Researcher: The target is a DUF1877 family protein from Thermomonospora.

Target sequence: MGVPGSYVRLPFDDWLAVDEAAPEEADALLDAVYEHRRERWLDVDKTWDALDMLLVLATGGETGIAGGARAMTPYRGGETSFLDAGDVRRVAGALARTPFDRLVAAYDPEVMAAAYPPGVWTDRASLEPLEGTYARVRDFFRAAAADLDFVLIVIG

Starting minibinder: MTKEEIIEKLKEKLKEIKEEVKKNGYVDLKKYLSDGLSPEKVMKLISEEDRIKIVKEVVGEEEYEEYAPIIQAYLRFLRNEYLKIIYKERQKKQ

Folding the sequences together gives this model.
Amino acid sequence: MGVPGSYVRLPFDDWLAVDEAAPEEADALLDAVYEHRRERWLDVDKTWDALDMLLVLATGGETGIAGGARAMTPYRGGETSFLDAGDVRRVAGALARTPFDRLVAAYDPEVMAAAYPPGVWTDRASLEPLEGTYARVRDFFRAAAADLDFVLIVIG
Amino acid sequence: MTKEEIIEKLKEKLKEIKEEVKKNGYVDLKKYLSDGLSPEKVMKLISEEDRIKIVKEVVGEEEYEEYAPIIQAYLRFLRNEYLKIIYKERQKKQ
């Protein structure tokens, strides 16, 4: 039915526990965040690829919200990567400086034809549903940066 | 470099990434950029369908669920590196 994306913000010690755990134990640790610390988990549904591509096109790659350069063992089979606290602070700053209107202005139909889900991002008007999710992503990263959190990016 | 040479280079990098994740639990994808493997050439010369086949070949059927997502993360990293090239080219045309 589709490939959802999520962000999970963790203090360093919790990130380390996940990274060092066997896969089944790491899954259980992250499940506990979803179940008991829901404010640390942002579900962005199928918006992750379009937002990430628009941010790269608008800013030249200061953000990587659909995949950090540091890939991890998958969370329950989902493509998983992370941003350390310094990366999170950098991304939060870039998001704060990049209003949604700049993402719309960066839209390119030839490039965005490759964005997941296919056939959805057909023109600038089709981006309108992204605005609310983008605002939530900006707020999420601002909070994570303030707490010096790491952020896991889970796709699928 | 030919398409076939790029494919073989890509396979080599993906195998190294799989091994590093097995040993360390994560991998720094920037480490796997090399002179012989251009993000632009990978994205332009190897179709999405062929990239999926390469992932299946490198990971193998038995480990696919465990390691294909990590390999797919690297391909997305390469796509984003290519998008940065597009950004820079547009800045020059301004």

Modeller: All structures and binding effects discussed here are predicted by computation, and none is measured.

Researcher: What does S34T do, in a loop of the binder?

Modeller: It is predicted to leave the stability of the complex essentially unchanged. Neither serine nor threonine makes a lasting contact with the target, so the extra methyl group has no partner there. We keep the starting sequence as the parent.

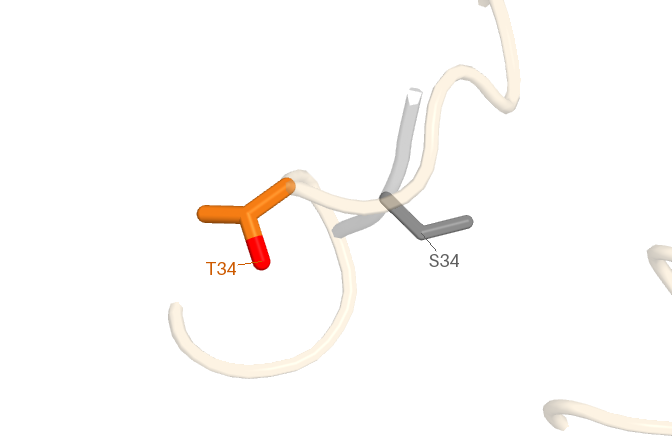
S34T has no target residue near enough to draw; close-ups show the old side chain in gray, the new one in orange and target residues in blue. Only one of the repeated predictions is pictured each time, with dashes for its possible hydrogen bonds; only those that persist from model to model count as bonds in the text.

Researcher: And K84G, in the binder's fourth helix?

Modeller: This replacement is predicted to destabilize the complex. Lysine lies against the target's loop residue G61, whereas glycine only grazes V56 and G60. Binder V27 also loses its packing with target A71. Removing the side chain probably costs both surface contact and helix stability, so K84 stays.

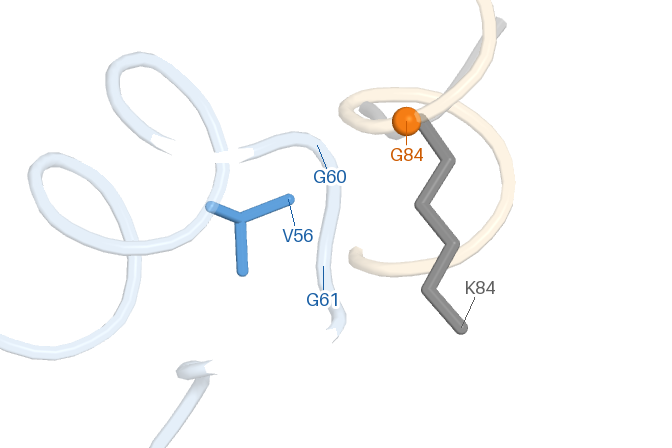
K84G beside target V56, G60 and G61.

Researcher: What about D28Y in the binder's strand, together with Y87M in the fourth helix?

Modeller: Together they are predicted to destabilize the complex. Y28 rests against target R70, which aspartate only brushes. Y87 covers target A58, T59 and G60, while methionine meets L57 and G60. Binder K30 and F77 lose contact with target A69, and binder R79 loses its salt bridge to target D52. The effect cannot be assigned to either replacement alone, and neither is kept.

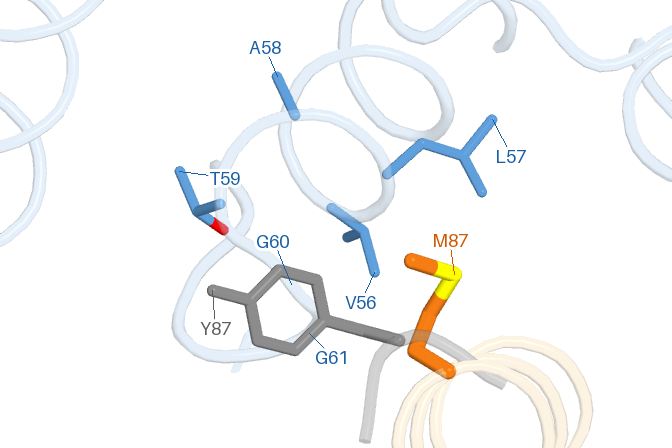
Y87M with the target stretch from V56 to G61.

Researcher: How does L83M fare, in the same helix?

Modeller: Destabilization is the prediction. Methionine keeps leucine's hydrophobic contacts with target M53 and V56 and also reaches L57. However, binder Y87 trades target A58 for L57, and the salt bridge from binder R79 to target D52 disappears. The longer, more flexible chain may fit less neatly than branched leucine, which we retain.

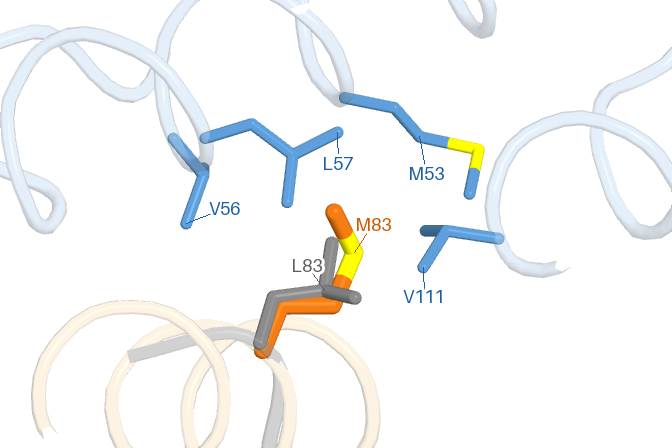
L83M among target M53, V56, L57 and V111.

Researcher: And an aromatic residue there, L83F?

Modeller: That mutant is also predicted to destabilize the complex. The ring keeps target M53 but exchanges V56 for V111. Binder Y87 gains contact with target L57, and binder R79 again parts from target D52. I infer that this patch prefers the shape of leucine, so the parent sequence stands.

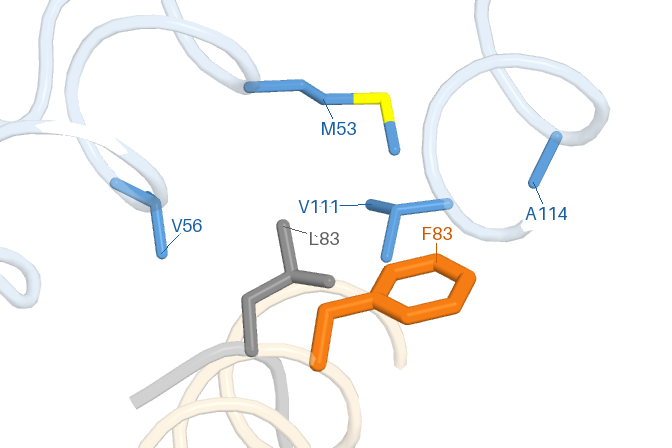
L83F among target M53, V56, V111 and A114.

Researcher: What happens with Y26W, in the binder's strand?

Modeller: Tryptophan is predicted to stabilize the complex. Tyrosine sits against target M72 and F82, and the larger indole keeps both while extending to R70. Its broad face probably covers more of the target's strands, and aromatic rings pair well with arginine. The salt bridge from binder R79 to target D52 is lost here too, so that loss alone is unlikely to explain the earlier setbacks. Y26W enters the parent sequence.

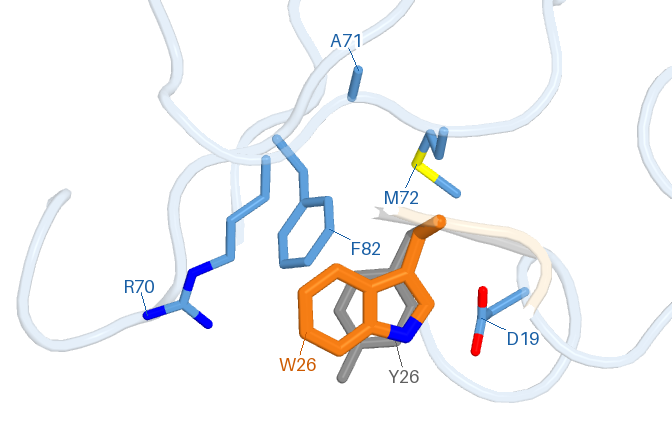
Y26W with target D19, R70, A71, M72 and F82.

Researcher: What do E65R and K84R do together in the fourth helix?

Modeller: The pair is predicted to have little effect on the complex. E65 has no persistent target contact, and arginine only skims P74 and G77. R84 lies against target G61 just as lysine does, consistent with either long side chain serving there. Neither is carried forward.

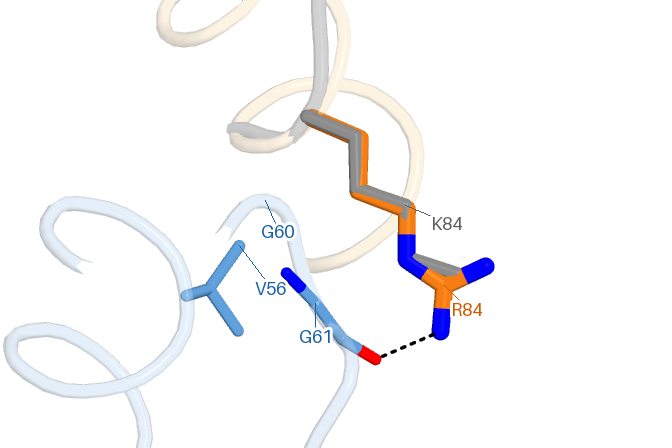
K84R beside target V56, G60 and G61.

Researcher: And Q72K, further along from position 65?

Modeller: Predicted stability stays about the same. Glutamine has only marginal contact with target E79 in the parent sequence, and lysine settles more firmly against it. The opposite charges form no salt bridge, however, which may be why nothing is gained. Q72 remains.

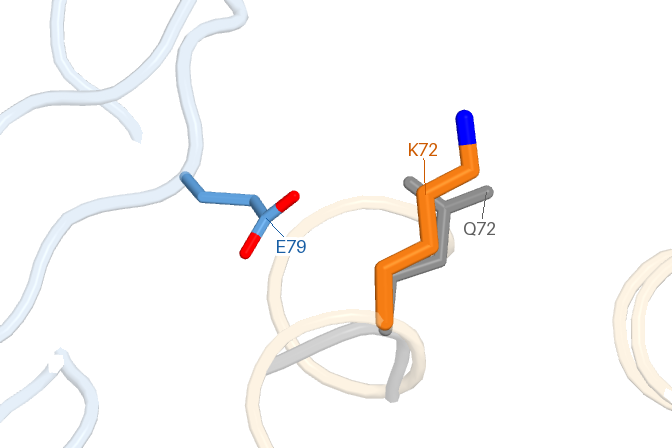
Q72K next to target E79.

Researcher: What about E66I with I70V, both in that helix?

Modeller: This combination is predicted to stabilize the complex. Position 66 just grazes target P74 with either residue. I70 rests against P74, whereas the smaller valine lightly touches target A71, M72 and T73. These contacts do not explain the gain, and neither replacement can be credited separately. Both join the parent sequence.

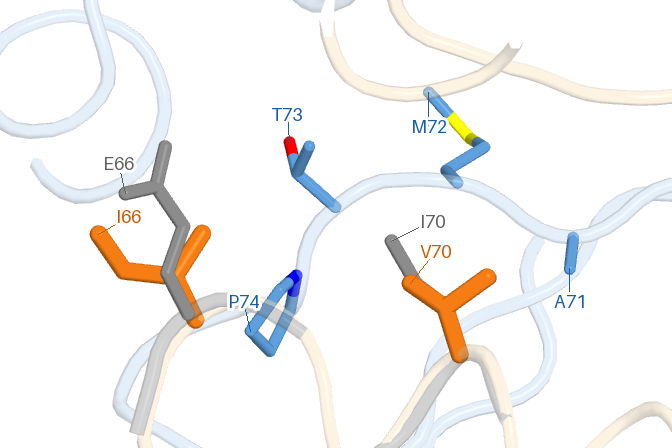
I70V and E66I near target A71, M72, T73 and P74.

Researcher: How does R76M turn out, in the middle of the helix?

Modeller: It is predicted to destabilize the complex. Arginine lies against target W48, A66 and I155 and forms salt bridges with D49 and E79. Methionine keeps only the W48 contact. This site seems to need a long chain ending in a positive charge, and methionine offers nothing to the acidic residues. R76 stays.

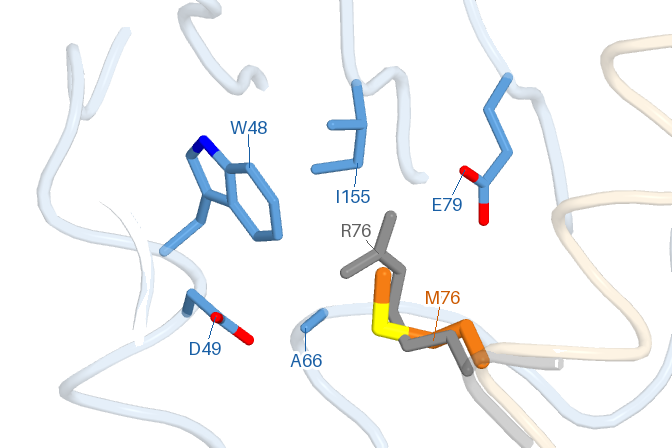
R76M among target W48, D49, A66, E79 and I155.

Researcher: And Y87W?

Modeller: No appreciable change in stability is predicted. Tryptophan preserves tyrosine's contacts with target T59 and G60 and swaps A58 for L57. Either flat ring appears able to cover this spot, where a target helix runs into a loop. The parent sequence keeps tyrosine.

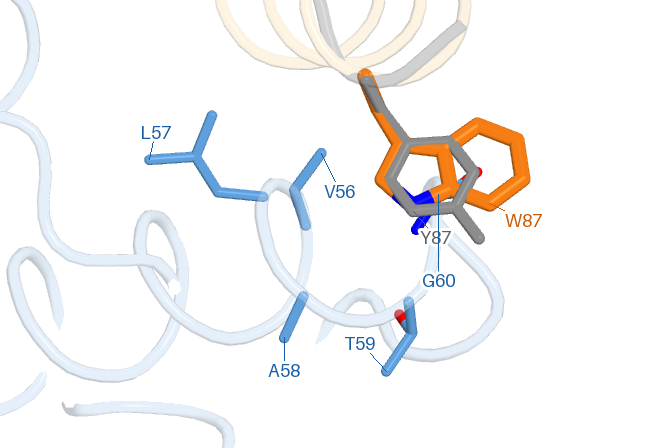
Y87W against the target stretch from V56 to G60.

Researcher: What does L83F do in the present parent sequence?

Modeller: Once again, it is predicted to destabilize the complex. Phenylalanine holds target M53 but leaves V56, this time for A114. Binder R76 loses its salt bridge to target D49, while binder K84 and Y87 lose target G61 and A58, respectively. The bulky ring may disturb how the helix sits, so leucine is retained.

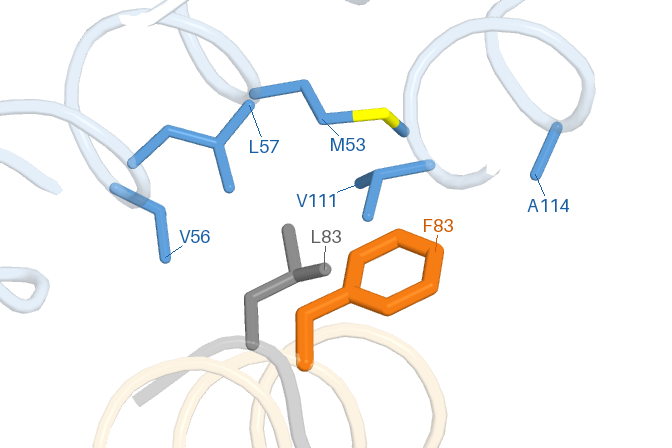
L83F among target M53, V56, L57, V111 and A114.

Researcher: What about Y87K?

Modeller: Lysine is predicted to destabilize the complex. It donates a hydrogen bond to the backbone of target L57 and lies against L57 and G60, but gives up A58 and T59. Since tryptophan is tolerated, a broad ring probably suits this uncharged stretch better than a thin, charged chain. Y87 stays.

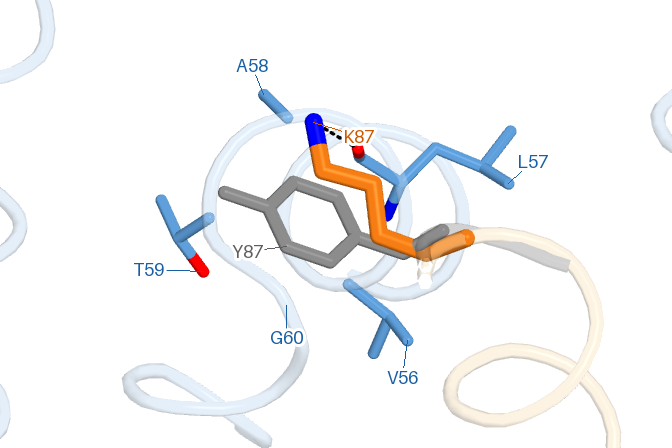
Y87K against the target stretch from V56 to G60.

Researcher: And D28E, back in the binder's strand?

Modeller: The prediction is that it stabilizes the complex. Aspartate makes only glancing contact with target A69 and R70, while glutamate forms a salt bridge with R70. The extra methylene probably brings the same negative charge within reach. Binder F77 loses its contact with target A69, apparently at a tolerable cost. D28E is carried forward.

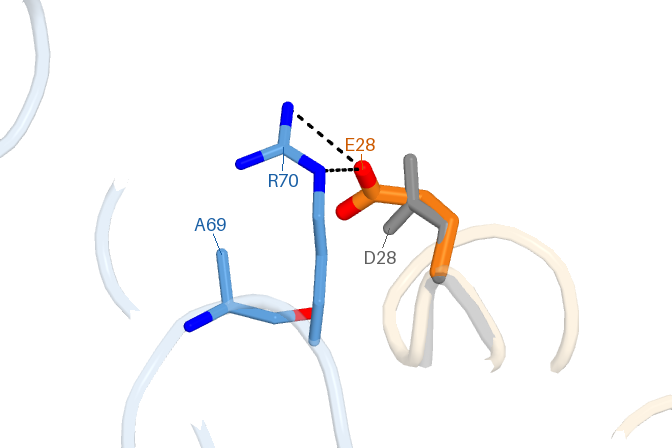
D28E beside target A69 and R70.

Researcher: What about K41E, in the binder's second helix, combined with Q72K?

Modeller: This mutant is predicted to neither stabilize nor destabilize the complex appreciably. Position 41 has no consistent target contact with either charge, and K72, like glutamine, merely brushes target E79. Neither replacement is kept.

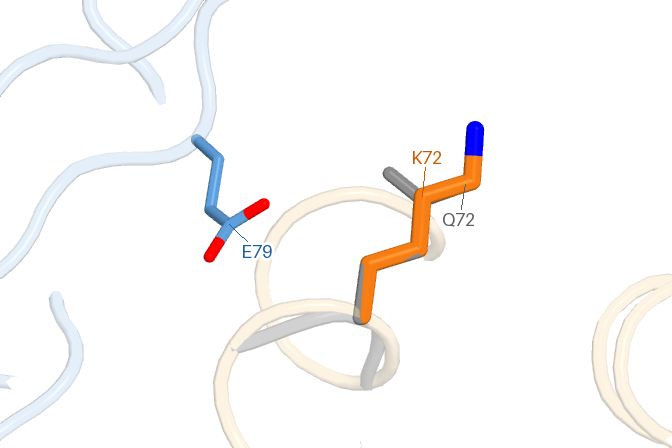
Q72K next to target E79.

Researcher: Which design is best overall?

Modeller: The one carrying Y26W, D28E, E66I and I70V. Its complex is predicted to be far more stable than the starting one, and its interface is modelled with confidence.

Final sequence: MTKEEIIEKLKEKLKEIKEEVKKNGWVELKKYLSDGLSPEKVMKLISEEDRIKIVKEVVGEEEYEIYAPVIQAYLRFLRNEYLKIIYKERQKKQ

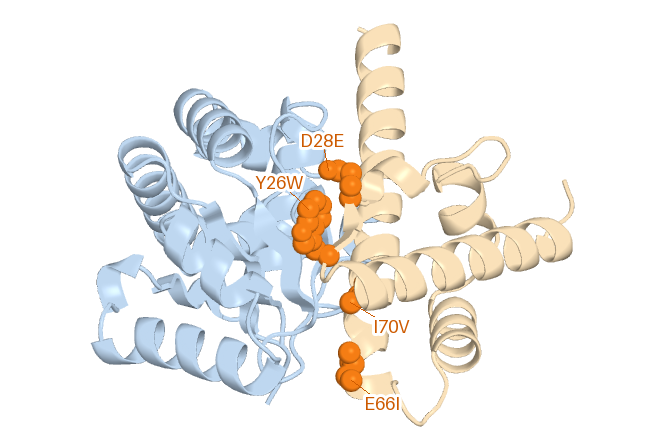
The whole final complex, with the target in pale blue, the binder in pale orange and side chains that differ from the start as orange spheres.

Researcher: What does this target want from a binder?

Modeller: The predictions favor a strand and a helix working together. Binder V27 and L29 make backbone hydrogen bonds to target A71 and A69. Beside them, position 26 favors a large aromatic residue over target R70, M72 and F82, and position 28 an acid long enough to reach R70.

Along the binder's helix, R76 pairs with target D49 and E79, and leucine at 83 fits target M53 and V56. Position 84 suits a long side chain against target G61, and 87 an aromatic ring over T59 and G60. Isoleucine at 66 and valine at 70 are favored as a pair.

Other contacts appear in the final model but are untested by replacement. Binder P69 and A73 lie against target E79, R79 bridges to D49 and D52, N80 hydrogen-bonds to D52, and R90 bridges to D108.

The predictions argue against methionine at 76, methionine or phenylalanine at 83, glycine at 84 and lysine at 87. An added contact is not enough in itself, so judge each replacement by what it displaces as well.